Our target is molybdopterin molybdenumtransferase from Mycobacteriales.

The target sequence: MNRVGIVSNDPTELGEIVEGQLNRAEVVVIAGGVGGAAAEAVRSVLSELGEMEVVRVAMHPGSVQGFGQLGRDGVPTFLLPANPVSALVVFEVMVRPLIRLSLGKRHPMRRIVSARTLSPITSVAGRKGYLRGQLMRDQDSGEYLVQALGGAPGASSHLLATLAEANCLVVVPTGAEQIRTGEIVDVAFLAQHG

The starting minibinder: DDDDEEEEEEIEEAAFDKVARAILKYASSNSSDWVLIFFFRLNRPNIVFYVEIIFYDDGGITEVIRVHFSPNGVRIRRQ

This is the structural model for those sequences.
């Protein structure tokens, strides 16, 4: 039986749907849970189910995010930004490791390698940068090379297809605003999308 | 044995890939007219989750799509 959508404008219906699912959940993640009118409306409705806090983390992108607990069992709940680039980065950096820790994994974090950047990288001072990129290996030298896919402040994701092509995150230290072409930078491997 | 760990990693990667695909699929607008709510159940060693994909406009919720992910497949249920 398929129903294409909810025809109700009643926010109470959202609260009832979420409450019903909390009995089946150990972690809740709300993508689009901060940074817009829909996010505020959803959080207002869910405030009756528990407490959630919007916080600012010293990272870029995705600095504004949230954490809380919902339901009588206090289910851990994460609020991700509405911007899809930011949401994916925050999920990868904040949520994935915690799920892996909850599963008992010894190495919850992604593998880090050093790579030489093929282009200038611009980030935001005072925040640790996590920039999508394409990691390559030079077969002649054996060196890792990386092309960041969007590094300038104010430069948003160019295309959603470009997001699907990233195979790594370039990690920019908190103190760095600029990394020049040819400099070495840490890179976290992502799962290869096939 | 190492076979169990390799299988668990494949299941985890598939689950996280589905999360990323859901975010990318439904984040096609510059406006904040969508919210995705993921409900994870950690049935060790497996990850099972439901996604409530909520389309919102100035009049309230317009659509909810439910997708269930498990190690044995994906089931889609719409309301």
């Amino acid at each position: 039986m398929n129903r294409v959508g909810i025809v109700s404008n009643d926010p109470t219906e959202l609260g009832e749907i979420v409450e019903g699912q909390l009995n089946r959940a150990e972690v809740v993640v709300i993508a689009g849970g901060v940074g817009g009118a829909a996010a505020e409306a959803v959080r207002s409705v869910l405030s009756e189910l528990g407490e959630m806090e919007v916080v600012r983390v010293a990272m870029h992108p995705g600095s504004v995010q949230g954490f809380g607990q919902l339901g009588r069992d206090g289910v851990p709940t994460f609020l991700l930004p509405a911007n899809p680039v930011s949401a994916l980065v925050v999920f990868e950096v904040m949520v994935r490791p915690l799920i892996r820790l909850s599963l008992g994994k010894r190495h919850p974090m992604r593998r880090i390698v050093s790579a030489r950047t093929l282009s200038p990288i611009t980030s935001v001072a005072g925040r640790k940068g996590y920039l999508r990129g394409q990691l390559m290996r030079d077969q002649d030298s054996g060196e890792y090379l990386v092309q960041a896919l969007g590094g300038a402040p104010g430069a948003s994701s160019h295309l959603l297809a470009t997001l699907a092509e990233a195979n790594c995150l370039v990690v920019v230290p908190t103190g760095a605003e600029q990394i020049r072409t040819g400099e070495i930078v840490d890179v976290a491997f992502l799962a290869q999308h096939g | 044995d190492d076979d169990d760990e390799e299988e668990e990693e494949e299941i985890e990667e598939a689950a996280f890939d589905k999360v990323a695909r859901a975010i990318l699929k439904y984040a096609s607008s510059n406006s904040s007219d969508w919210v995705l709510i993921f409900f994870f159940r950690l049935n060790r060693p497996n990850i099972v989750f439901y996604v409530e994909i909520i389309f919102y406009d100035d009049g309230g919720i317009t659509e909810v799509i439910r997708v269930h992910f498990s190690p044995n497949g994906v089931r889609i249920r719409r309301q």

All the structures and binding effects here come from computational prediction, and none from a laboratory test.

## Design 1: Position 40

We begin with F40W, in the binder's first strand, and it underperforms the starting design in silico by a wide margin. F40 makes backbone hydrogen bonds with the target's E26 and V27, while its ring lies against V27, V29, F91 and I99. With tryptophan, the binder has no reliable placement. Presumably this greasy pocket cannot fit the larger ring without disturbing the strand pairing. We keep the starting design.

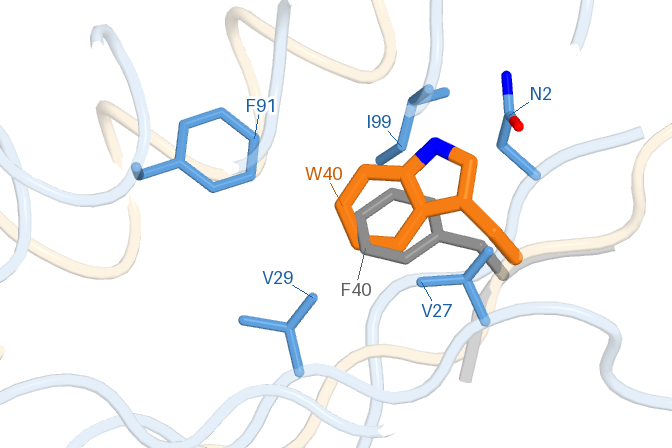
F40W near the target's V27, V29, F91 and I99, with the old side chain gray, the new one orange and target residues blue. Each close-up shows one of several predicted models, with close polar atoms joined by dashes; a bond that most other predictions lack is treated as absent in the text.

## Design 2: Positions 36, 37 and 52

Next come L36K, I37L and E52Q, and the result is expected to be a much weaker binder. In the starting design, L36 pairs its backbone with the target's A31, I37 rests on I30, and E52, in the second strand, only grazes I17 and Q21. The variant yields no trustworthy complex. A charge on the pairing strand could be responsible, as could the loss of isoleucine's strand-friendly branching, but we cannot separate the changes. All are dropped.

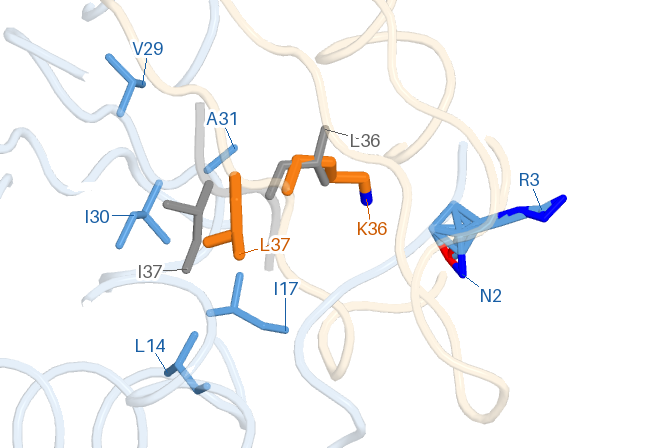
L36K and I37L, with target residues including V29, I30 and A31.

## Design 3: Positions 52, 60 and 67

With E52T, G60K and V67A, the binder outperforms the starting design in silico. T52 just brushes the target's Q21, where glutamate also brushed I17. In the third strand, K60 gives up glycine's faint touch on the target's N9, and position 67 has no consistent contact before or after.

Elsewhere, binder F39 picks up the target's L22 and binder R66 picks up I17, while binder R44 trades a salt bridge with E26 for a hydrogen bond to the L103 backbone. These shifts don't clearly explain the gain. We carry all three changes forward in the best design so far.

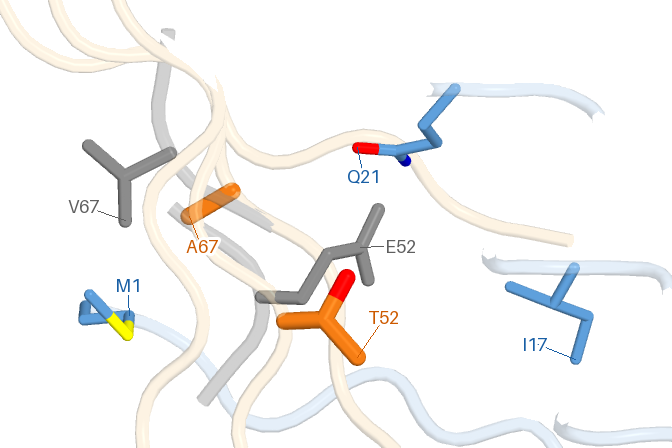
E52T and V67A, with the target's M1, I17 and Q21.

## Design 4: Positions 23 and 35

Now take I23R and V35L. This design falls far below the best design so far in silico. I23, on the binder's helix, sits against the target's A31, P84 and L88, and V35, on the first strand, against A38 and V42. Afterward, the prediction cannot settle on a complex. Putting arginine's charge into a nonpolar patch is a plausible cause, though leucine may also fit poorly. Neither change stays.

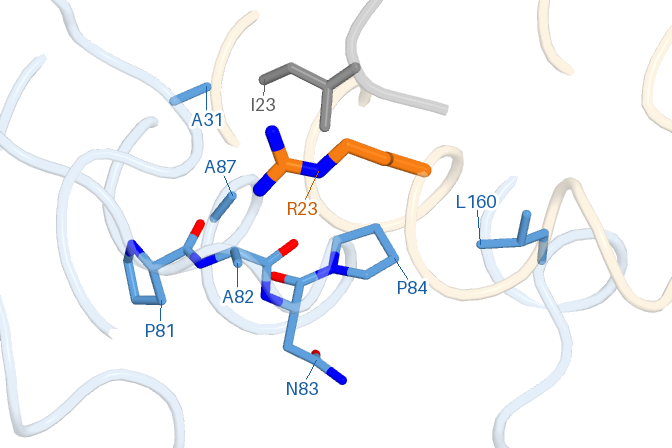
I23R, with the variant laid onto the earlier design's pose, near the target's A31, P84 and A87.

## Design 5: Positions 24 and 62

L24I and T62F leave expected binding about where it was. On the helix, L24 reaches the target's L88, L160 and L163, whereas isoleucine keeps only L88. On the third strand, T62 skims the target's V7, and phenylalanine skims the stretch from V4 to V7 without packing firmly. So a bigger hydrophobic side chain need not make a substantial contact. The best design so far stands.

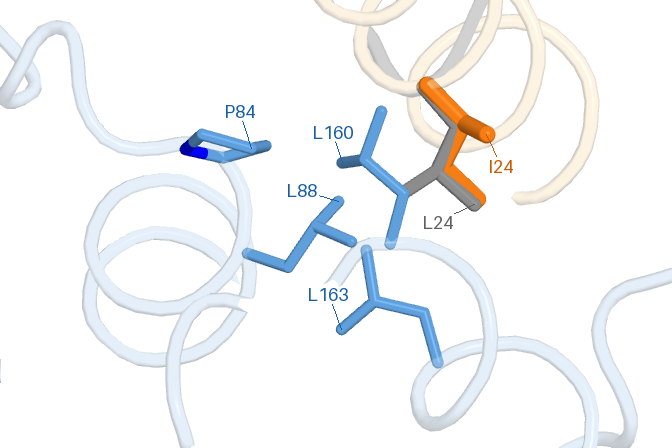
L24I, with the target's P84, L88, L160 and L163.

## Design 6: Positions 20 and 64

Here we have A20I and V64M, which perform about the same in silico as the best design so far. Isoleucine turns a light touch on the target's L88 into real packing. Methionine leaves valine's glancing contacts around V4 and L14 to lie against the target's I17 and Q21. Meanwhile, binder F39 loses the target's L22 and binder I47 loses L103. Gains and losses may simply cancel, and we keep neither change.

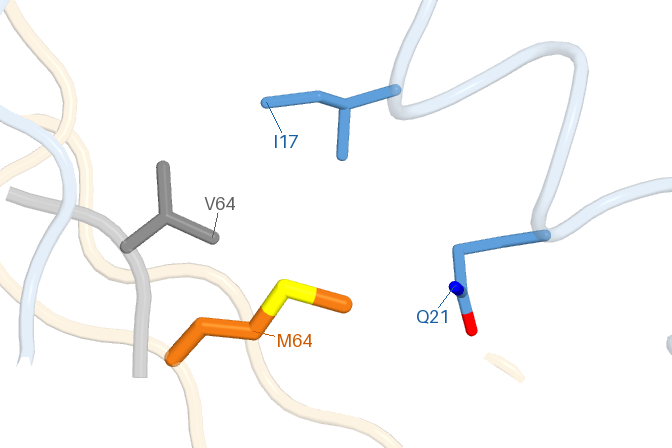
V64M, with the old binder laid onto the new pose, beside the target's I17 and Q21.

## Design 7: Positions 34, 64 and 65

The combination of W34S, V64I and I65W is expected to bind far more weakly. W34, early in the first strand, covers the target's A31. In the third strand, V64 makes only marginal contacts and I65 leans on the target's R3. No dependable binding mode survives. Serine removes a broad nonpolar surface, and the new tryptophan may crowd its neighbors, so there is more than one suspect. We set this design aside.

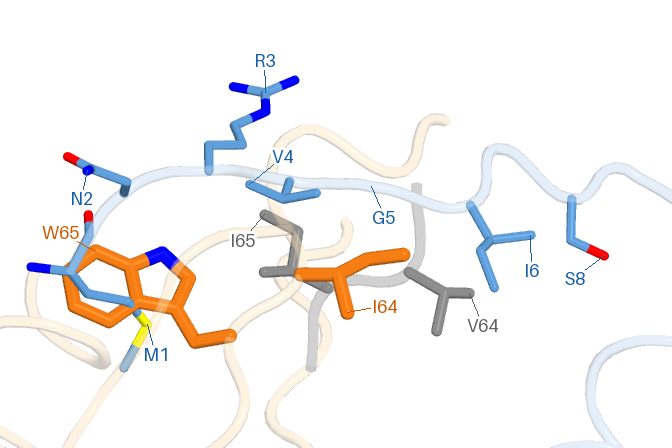
V64I and I65W, with the variant laid onto the earlier design's pose, near target residues including R3, V4 and I6.

## Design 8: Positions 24 and 53

Pair L24I with I53W, and the in silico result is essentially unchanged. Again I24 holds the target's L88 and lets go of L160 and L163. Position 53, in the second strand, has no lasting contact with either side chain. Since both designs containing L24I come out level, those outer leucine contacts look dispensable. We stay with the best design so far.

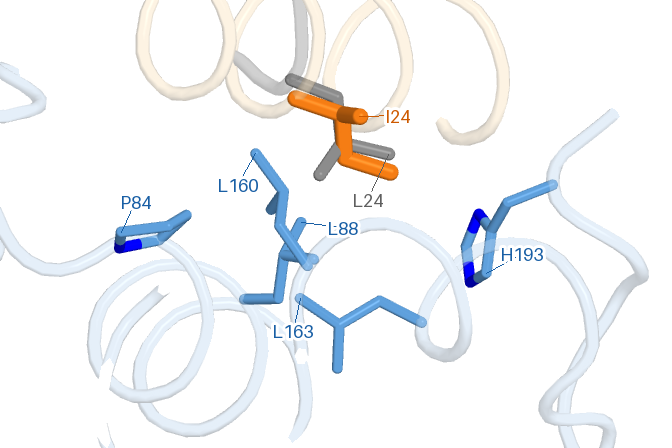
L24I, with the target's P84, L88, L160, L163 and H193.

## Design 9: Position 42

L42F, late in the first strand, is expected to give a stronger binder. Leucine hydrogen bonds through its backbone to the target's E26 and packs against E26 and I99. Phenylalanine keeps all of that and also reaches V27 and L103. Other contacts shuffle, with binder I23 gaining the target's A87 and binder F39 losing L22.

Because this is a single change, we can credit it. The likely reason is that the ring fills nonpolar space between the target's strand and helix. This becomes the best design so far.

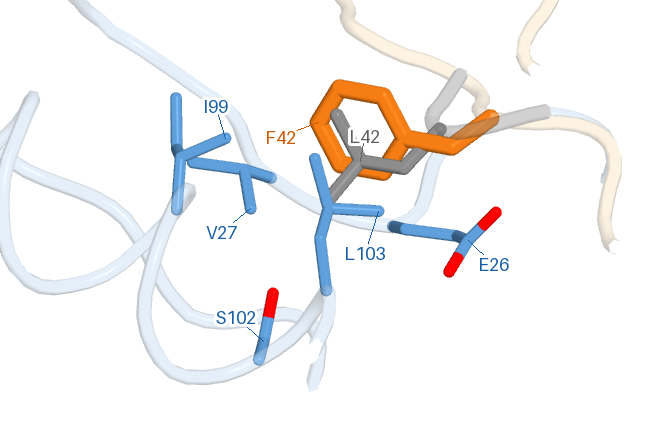
L42F, with the target's E26, V27, I99, S102 and L103.

## Design 10: Positions 38, 41 and 42

What about F38M, R41I and F42L together? They underperform badly in silico. M38 retains the backbone pairing and packing with the target's V29, and I41 lies against the target's R24 as arginine did. Going back to L42 gives up V27 and L103. That reversal probably contributes, given the previous design, but the contacts don't account for the size of the drop. Retaining the strand's hydrogen bonds is evidently not enough, and we discard these changes.

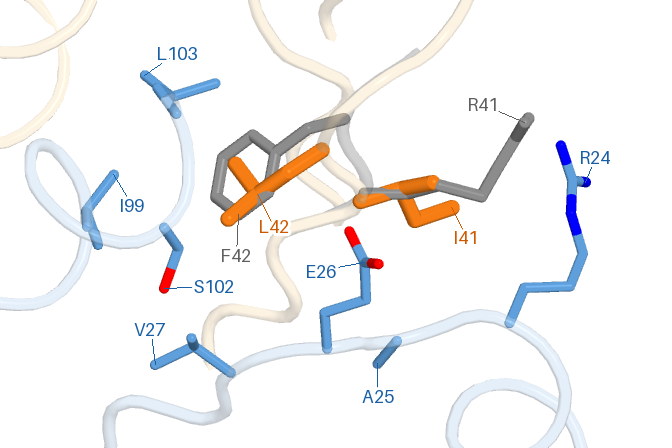
F42L and R41I, with target residues including R24, E26, V27 and L103.

## Design 11: Positions 9 and 66

For E9I with R66Q, we expect no appreciable difference in binding. On the helix, E9 forms a salt bridge with the target's R100, which isoleucine scarcely touches. On the third strand, R66 sits near the target's R24, another positive charge, whereas glutamine only brushes Q21. Losing an attraction may offset relieving a repulsion, or neither may matter much. Neither change is carried forward.

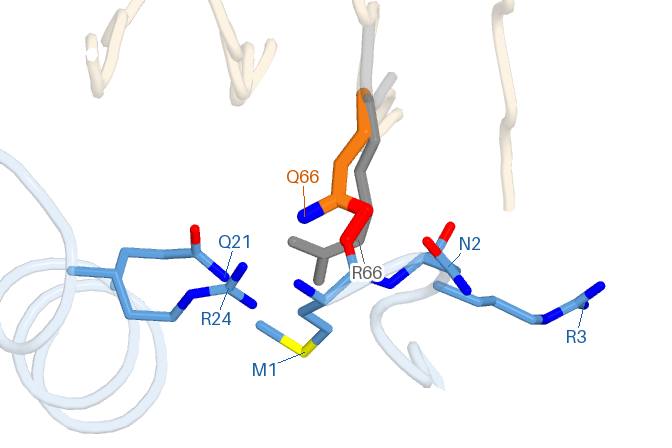
R66Q, with target residues including Q21 and R24.

## Design 12: Positions 35 and 36

V35W and L36W put tryptophans side by side in the first strand, and expected binding is far weaker. V35 had nestled against the target's A38 and V42, and L36 had paired with the A31 backbone. Now the binder finds no convincing position. So much bulk probably keeps the strands from closing together, although either change alone might do that. We leave both behind.

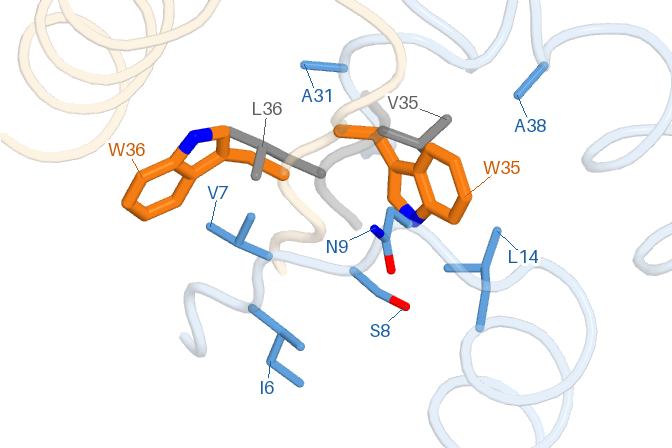
V35W and L36W, with target residues including L14, A31 and A38.

## Design 13: Positions 38 and 56

Then there are F38W and Y56G, which underperform heavily in silico. F38 both pairs with and packs against the target's V29, while Y56, in the second strand, spans the target's L14 and V42. The variant's placement is too uncertain to read contacts from. One change could crowd the interface, and the other removes a side chain and loosens a strand. The best design so far is unchanged.

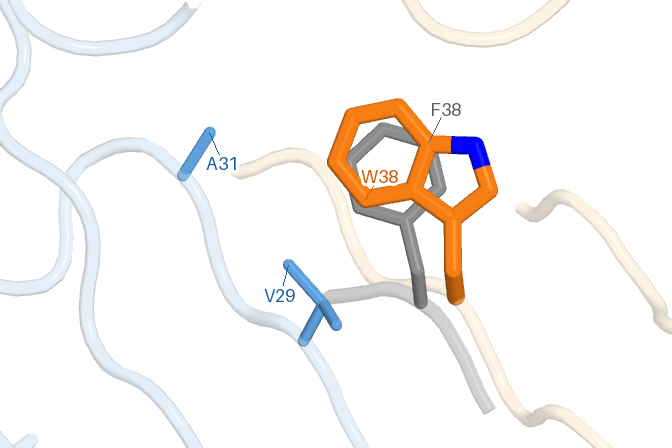
F38W, with the target's V29 and A31.

## Design 14: Positions 27, 39 and 56

A design carrying A27D, F39Y and Y56R is expected to be a considerably weaker binder. D27 still meets the target's P84, but now brings a charge to that nonpolar ring. Y39 keeps the target's Q21, A25 and V28 and loses V18. R56 holds neither L14 nor V42, and binder I61 loses the target's L14 too. Each change adds polarity at a hydrophobic contact, so any could be costly. None is retained.

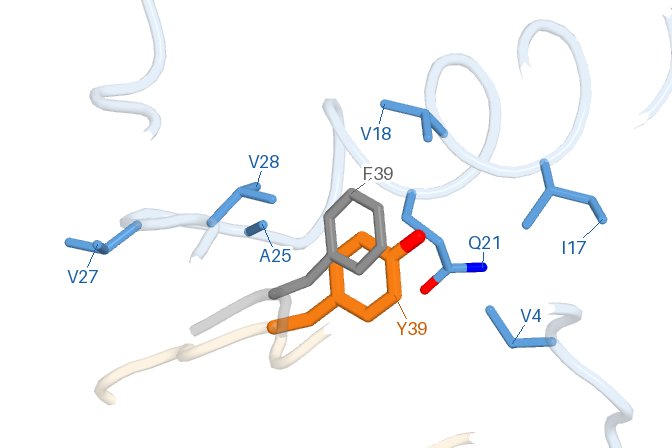
F39Y, with target residues including V18, Q21, A25 and V28.

## Design 15: Position 56

On its own, Y56D sharply underperforms the best design so far in silico. Tyrosine's packing against the target's L14 and V42 disappears, and aspartate makes no stable contact. Binder F55 picks up V42, apparently without compensating. This isolates position 56. The designs with glycine and arginine here also fared poorly, which is consistent with a need for a large, uncharged surface. We keep tyrosine.

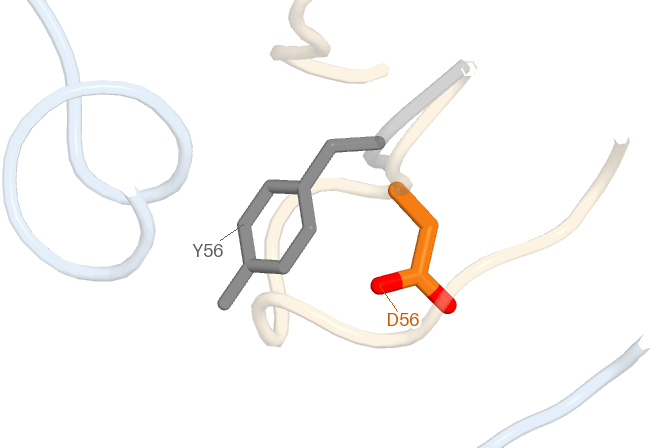
Y56D, with the old binder laid onto the new pose and no target residue close enough to draw.

## Design 16: Positions 12 and 36

With E12L and L36V, we get a design that is expected to be a stronger binder. On the helix, L12 surrenders glutamate's salt bridges to the target's R100 and K105 but stays against L103. R100 instead gains a salt bridge from binder E13 and packing from binder F16. V36 preserves the backbone pairing with the target's A31. There are losses too, including binder F40's contact with F91 and binder F42's with V27.

Leucine may be a better neighbor for the target's L103, and valine generally favors strands, but we can't divide the credit. Both changes are kept.

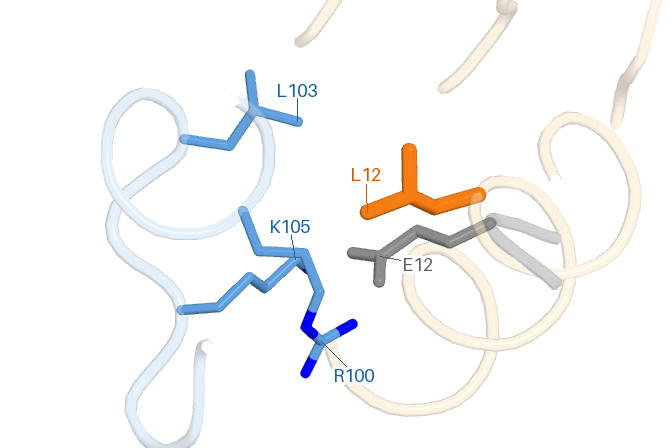
E12L, with the target's R100, L103 and K105.

## What the predictions favor

Design 16 is the best overall and far outperforms the starting design in silico, with a confidently predicted interface. It carries E12L, L36V, L42F, E52T, G60K and V67A.

Its sequence: DDDDEEEEEEILEAAFDKVARAILKYASSNSSDWVVIFFFRFNRPNIVFYVTIIFYDDGKITEVIRAHFSPNGVRIRRQ

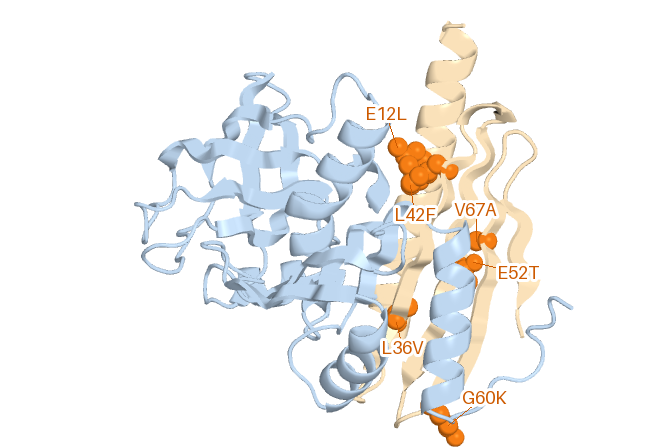
The final complex, with the target pale blue, the binder pale orange and side chains that differ from the start as orange spheres.

The predictions favor a binder strand, positions 34 to 42, that pairs with the target's backbone from E26 to A31 and presents well-fitted hydrophobic side chains. Single changes give the clearest guidance: phenylalanine over tryptophan at binder position 40, phenylalanine over leucine at 42, and, in the next strand, tyrosine over aspartate at 56, against the target's L14 and V42. Evidence from combined changes suggests keeping W34, F38 and F39, with compact valines at 35 and 36.

On the binder's helix, the favored design lays nonpolar L12, F16, V19, I23 and A27 over the target's surface from P84 to L103. Its glutamates at 5, 8, 9 and 13 meet the target's R96, R100, K105 and R106, though individual salt bridges appear expendable.

The predictions argue against tryptophan at binder positions 35, 36, 38 and 40, and against charge at hydrophobic contacts such as 23 and 56, with only 40 and 56 tested alone. Extra bulk at peripheral positions such as 53 and 62 brings no predicted benefit in the combinations tried.